Researcher: The target is a DUF4375 domain-containing protein from Planctomycetaceae, possibly just one domain of it: MSERLEEKTNPLMEAVTSDARWELEDELLVQVLGFTLYGYAFGVGRVIFLMDVEDINASVAGQLAALGVGPKYAQGLVEAAFECFMNEEDQSVHSQLVNIGHSHIASEDLSECVESIFKNTETLREHME

The starting design is a 63-residue minibinder: MKTRIVAYGAKFEQSDRTVYSLFTIDVDEDLDDEEVEEEARRVIEKFAESNGRKLKKIKRLKN

Predicted starting complex, target first:
Amino acid sequence: MSERLEEKTNPLMEAVTSDARWELEDELLVQVLGFTLYGYAFGVGRVIFLMDVEDINASVAGQLAALGVGPKYAQGLVEAAFECFMNEEDQSVHSQLVNIGHSHIASEDLSECVESIFKNTETLREHME
Amino acid sequence: MKTRIVAYGAKFEQSDRTVYSLFTIDVDEDLDDEEVEEEARRVIEKFAESNGRKLKKIKRLKN
């Protein structure tokens, strides 16, 4: 089950983590990636592969942990993404990131999604300056 | 009590590095914007202390 999901998410993860702008110590970037990845994985998992939510969430948490973040951090990020995605009143930036990832589930080329991860990170950083 | 989720970004200092992070915070639905800011600052400041970070700025993130 998760193997099929990971065949779809691996190109996204590889493109992001191989980019010169990638830095594991950039906590904001990791969070933007995590929320965007979650939206993509949820859409692919639910819509294309009809996976249970728990299996999707476990796969995403595992992929984030495999980057080198702590397992508890990865799990917490996935839980936050799930809550934002399911909250009917949520208009947060987190929900927007999840929706961006979700919007790419039918895309044949993920380069726009990859670029959005880095550009959105910089936009958010500038807002916090 | 009813709550709603608000999103904040935070700028920290840690060991001469600048660290930025995002937060989702459950707040009382009835709080006005100023009260939300106070609660968010309290929560994020507590996180900063627990993680050896110095809070420099918070910002509510919308749209």

Where does it sit?

Modeller: The binder's second strand lies against target E27, L28, Q31 and H94. Nearby are target V93 and the stretch from L124 to E129, all helical except E129. Every structure and outcome here is a computed prediction, judged at the interface rather than measured.

Researcher: Take the binder mutant A7G/R53H. A7 grazes target S92, V93 and H94, and R53 forms a salt bridge with target E27.

Modeller: It is computed to be strongly unfavorable, with no reliable placement on the target. Glycine may loosen the first strand, and histidine is mostly uncharged, but their effects can't be separated.

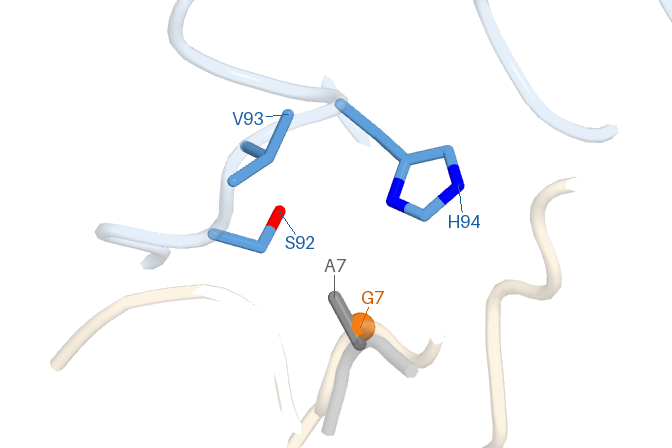
A7G beside target S92, V93 and H94, with the old side chain gray, the new one orange and target residues blue. Dashes in these pictures mark polar contacts in a single prediction; the text counts only contacts that most of the models share.

Researcher: What about D30E, in a loop with no consistent target contact?

Modeller: The computed effect is essentially neutral. Glutamate also stays clear of the target, and the starting design remains the running best.

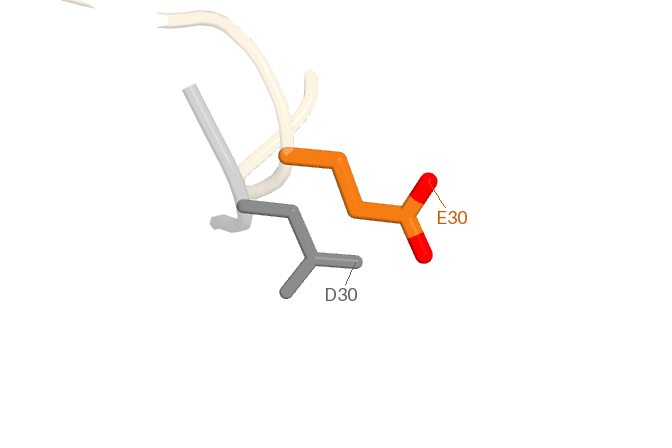
D30E, with no target residue near enough to draw.

Researcher: And S21D? This second-strand serine hydrogen-bonds to target E27 and Q31.

Modeller: That is computed to be very unfavorable, leaving the binding mode uncertain. Aspartate probably repels E27, and it cannot donate a hydrogen bond as the serine hydroxyl does.

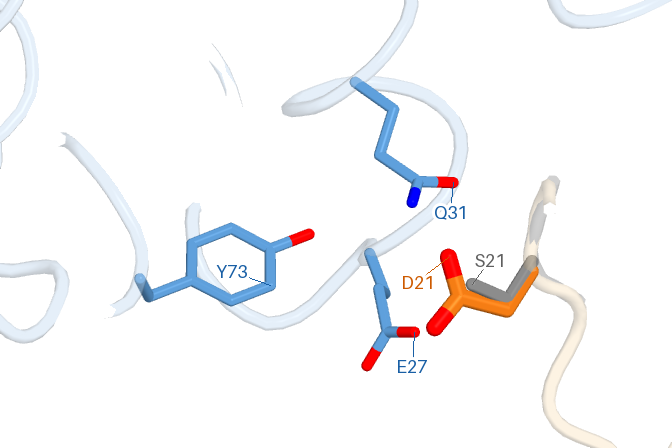
S21D overlaid on the earlier design's pose, with target E27, Q31 and Y73.

Researcher: How about K56I/L61F? K56, on the third strand, has no lasting target contact, while loop residue L61 rests against target V93.

Modeller: The pair is computed to be favorable and becomes the running best. F61 keeps V93 and reaches target L124, H127 and M128, while binder N63 meets target Q91. The ring plausibly covers this largely nonpolar patch better. I56 stays off the target, though it may still contribute.

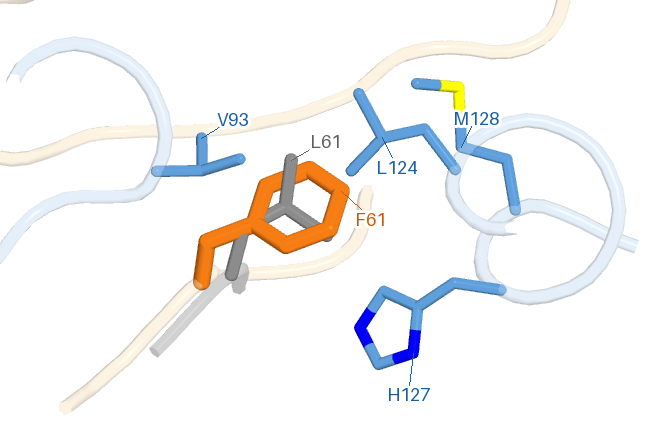
L61F with target V93, L124, H127 and M128.

Researcher: Consider L22F/R53D. L22 nestles against target L28 and H94, its backbone bonding to Q31, and R53 pairs with target E27.

Modeller: This mutant is computed to be highly unfavorable, and no dependable pose emerges. The ring may crowd the leucine's space, and aspartate would put a negative charge near E27.

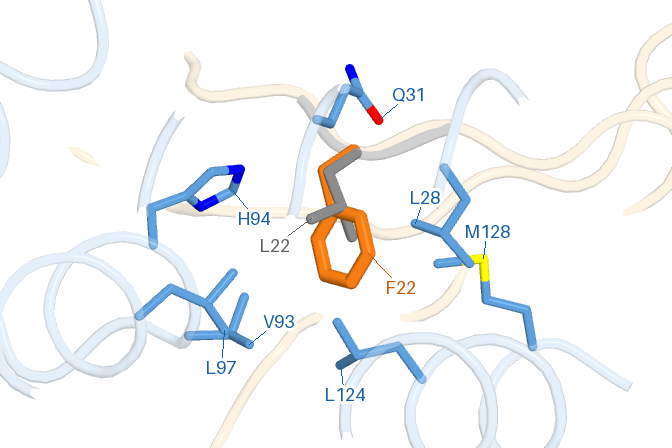
L22F superimposed on the earlier design's pose, with target residues including L28, Q31 and H94.

Researcher: And V19P/L22I? V19 leans on target E27, and L22 has the contacts just described.

Modeller: The computed result is sharply unfavorable, without a trustworthy docking position. Proline removes a backbone NH from the second strand, and isoleucine branches closer to the backbone than leucine. Either could spoil the fit.

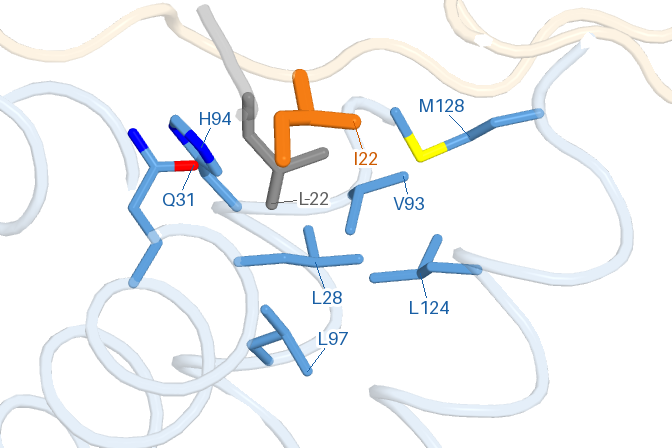
L22I with target residues including L28, Q31 and H94.

Researcher: What does G9N/A10I/F23M do? G9 and A10 skim target M128, and F23 skims target H94.

Modeller: It is computed to be unfavorable. N9 bonds to the backbone of target L124 and contacts M128, while I10 and M23 remain marginal. Despite some added packing elsewhere, binder K11, Y20 and K57 lose their polar links to target E129, which may outweigh the gains.

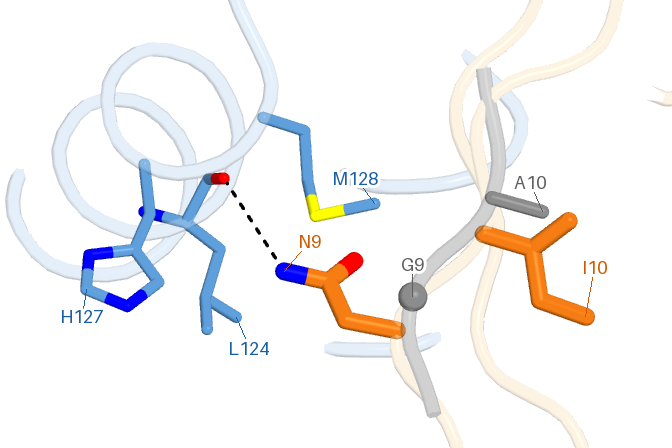
G9N/A10I near target L124, H127 and M128.

Researcher: Then K57P? This third-strand lysine lies against target E129 and hydrogen-bonds to its backbone.

Modeller: Proline there is computed to be severely unfavorable. It only brushes target M128, and the hold on E129 is gone. That loss, perhaps with a distorted strand, is the likely cause.

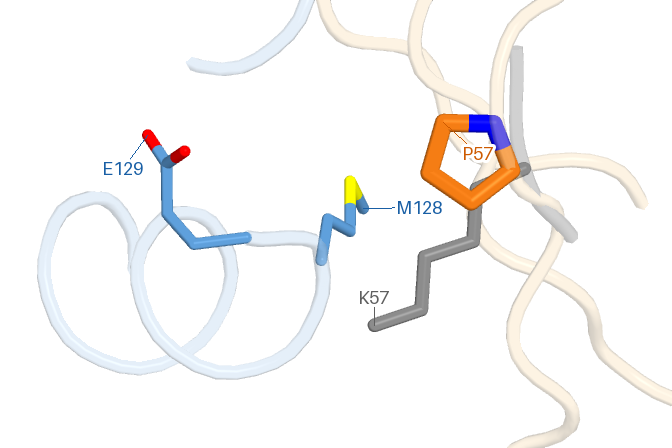
K57P with target M128 and E129.

Researcher: How does A10L/F61Q fare? A10 is just within reach of target M128, and F61 covers target V93, L124, H127 and M128.

Modeller: It is computed to be unfavorable by a wide margin. Q61 retains only V93, binder N63 leaves target Q91, and L10 adds little contact. Losing the ring is the likelier explanation, though neither mutation appears alone.

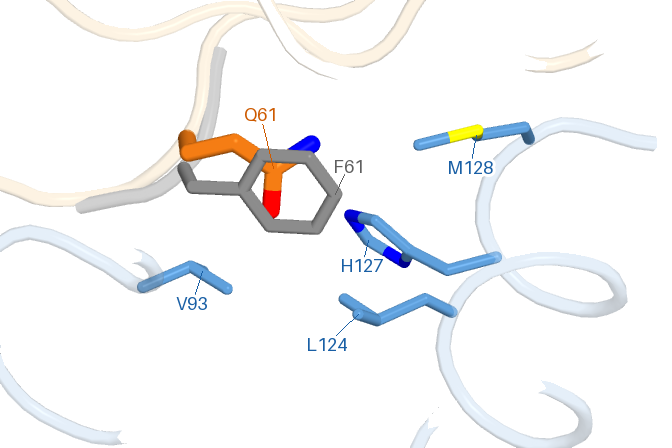
F61Q with target V93, L124, H127 and M128.

Researcher: Next, G9D/Y20L/F61S. G9 grazes target M128, and F61 covers its patch. Y20 pairs backbones with target L28, lies against L28, R125, M128 and E129, and hydrogen-bonds to E129.

Modeller: Together they are computed to be heavily unfavorable, and the binder has no convincing placement. Both aromatic rings go and a charge arrives near M128, so several causes are possible.

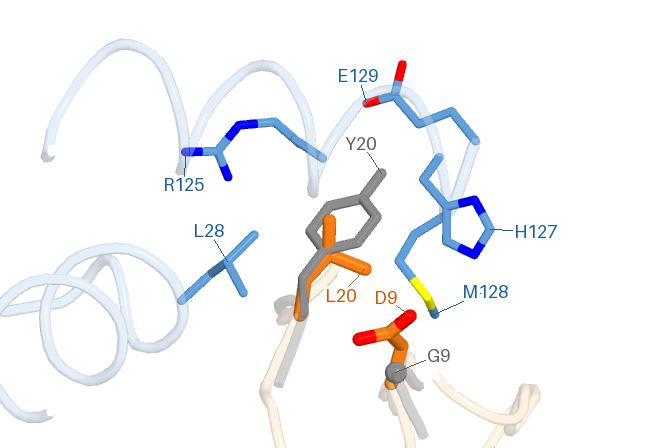
Y20L and G9D with target L28, R125, H127, M128 and E129.

Researcher: What about K59V? This third-strand lysine rests on target H127.

Modeller: It is computed to be favorable and joins the running best. Valine makes only glancing contact with H127 and M128, so the contacts don't explain the gain. Its preference for strands might help.

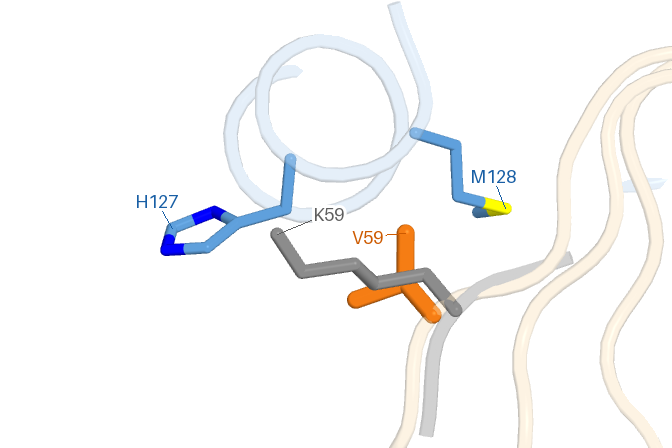
K59V near target H127 and M128.

Researcher: And F23Y/K62T? F23 lightly touches target H94, as K62 does target S92.

Modeller: The pair is computed to make little difference and isn't kept. Both positions stay peripheral, although binder V59 settles against target M128.

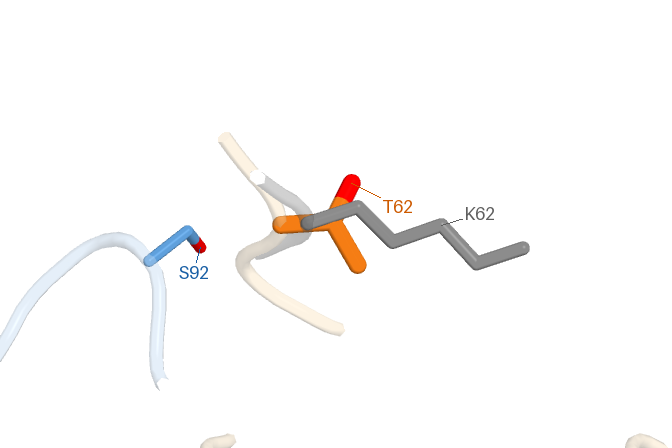
K62T beside target S92.

Researcher: Take R4M/L22M/R53Q. R4 has no regular target contact, L22 sits against target L28 and H94, and R53 pairs with target E27.

Modeller: The combination is computed to be deeply unfavorable, with its pose unresolved. Glutamine cannot form the salt bridge, and flexible methionine may fit less snugly than leucine. No single mutation can be blamed.

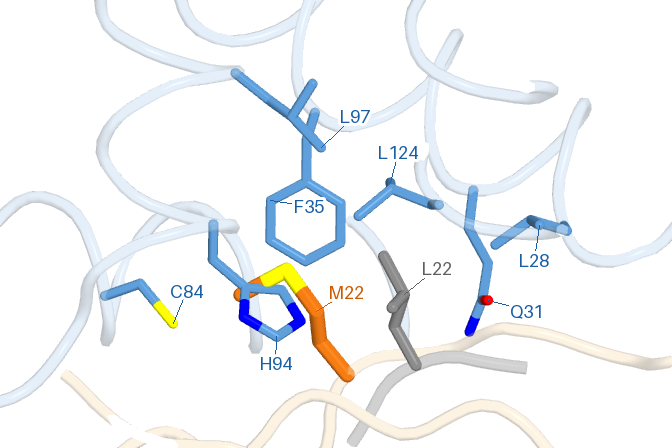
L22M placed on the earlier design's pose, with target residues including L28, Q31 and H94.

Researcher: What of Y20R alone? The tyrosine spans target L28, R125, M128 and E129.

Modeller: Arginine is computed to be strongly unfavorable. The backbone pairing and much of the packing survive, but the E129 contacts vanish, and binder K57 stops resting against E129. The new positive charge also lies near target R125, suggesting repulsion.

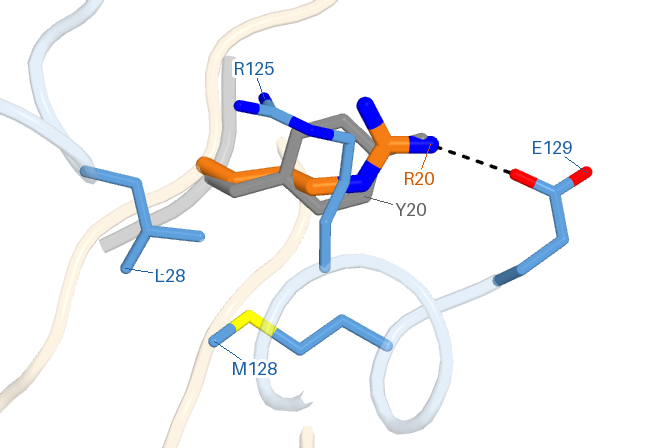
Y20R with target L28, R125, M128 and E129.

Researcher: And K62Y, where the lysine just reaches target S92?

Modeller: Its computed effect is about neutral, so the running best stands. Tyrosine only skims target Q91 and Q96, apparently finding little to grip.

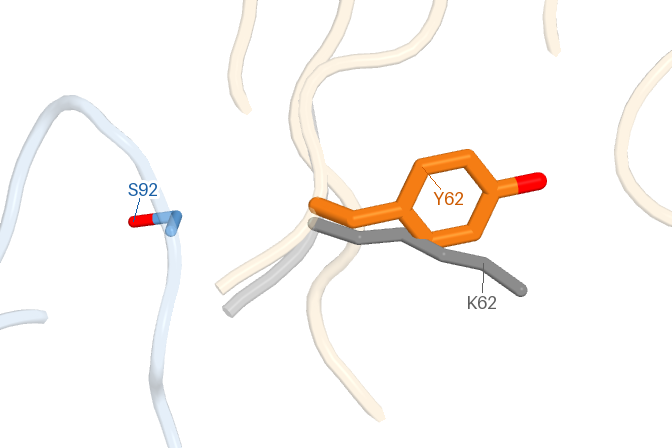
K62Y beside target S92.

Researcher: How about A7I/V19I/D30E? A7 brushes target V93 and H94, V19 leans on target E27, and D30 is away from the target.

Modeller: This mutant is computed to be favorable and takes over as the running best. I7 sits firmly against V93 and H94, I19 keeps E27, and binder T24 loses target H94. D30E was neutral alone, which points toward the isoleucines. Better filling at position 7 is plausible but isn't isolated.

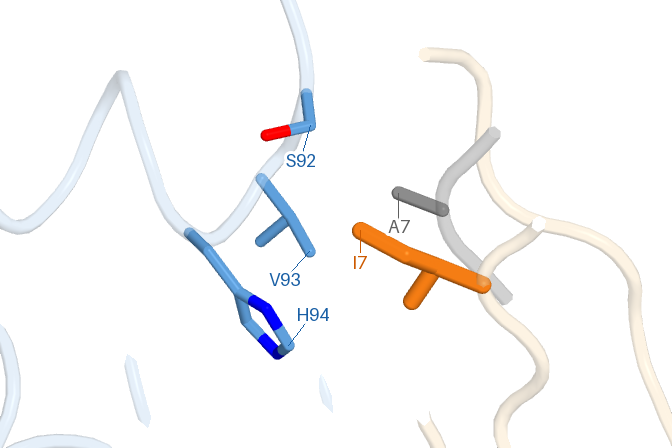
A7I with target S92, V93 and H94.

Researcher: Which design is best overall?

Modeller: The one carrying A7I/V19I/D30E/K56I/K59V/L61F, computed to be far more favorable than the start, with a confidently predicted interface: MKTRIVIYGAKFEQSDRTIYSLFTIDVDEELDDEEVEEEARRVIEKFAESNGRKLIKIVRFKN

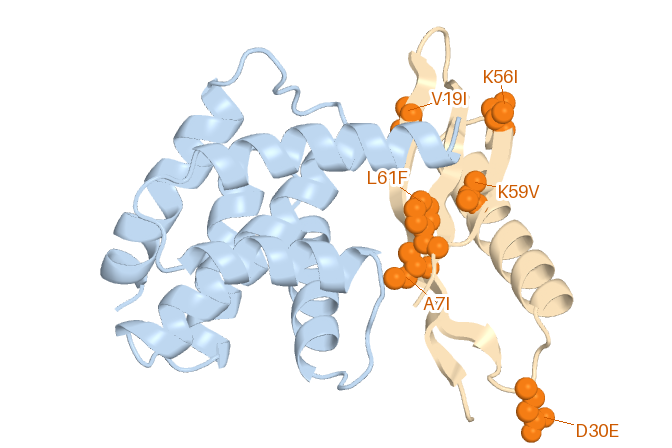
The final complex, with the target pale blue, the binder pale orange and side chains that differ from the start as orange spheres.

Researcher: So what does this target want from a binder?

Modeller: The predictions favor an intact second strand whose backbone bonds to target L28 and Q31. It should carry tyrosine at 20, reaching target E129, and a small hydrogen-bond donor at 21 for target E27 and Q31. They also favor lysine at 57 holding E129, and valine at 59. Keeping L22 against target L28 and M128, and R53 paired with target E27, looks prudent, although neither changes alone in any mutant.

With similar caution, they favor nonpolar bulk around target V93: phenylalanine at 61, extending to L124, H127 and M128, and isoleucine at 7, extending to H94. Binder positions 30 and 62 appear tolerant. They disfavor negative charge near target E27, positive charge near target R125, proline in the contacting strands, and trading away the links to target E129 for extra packing.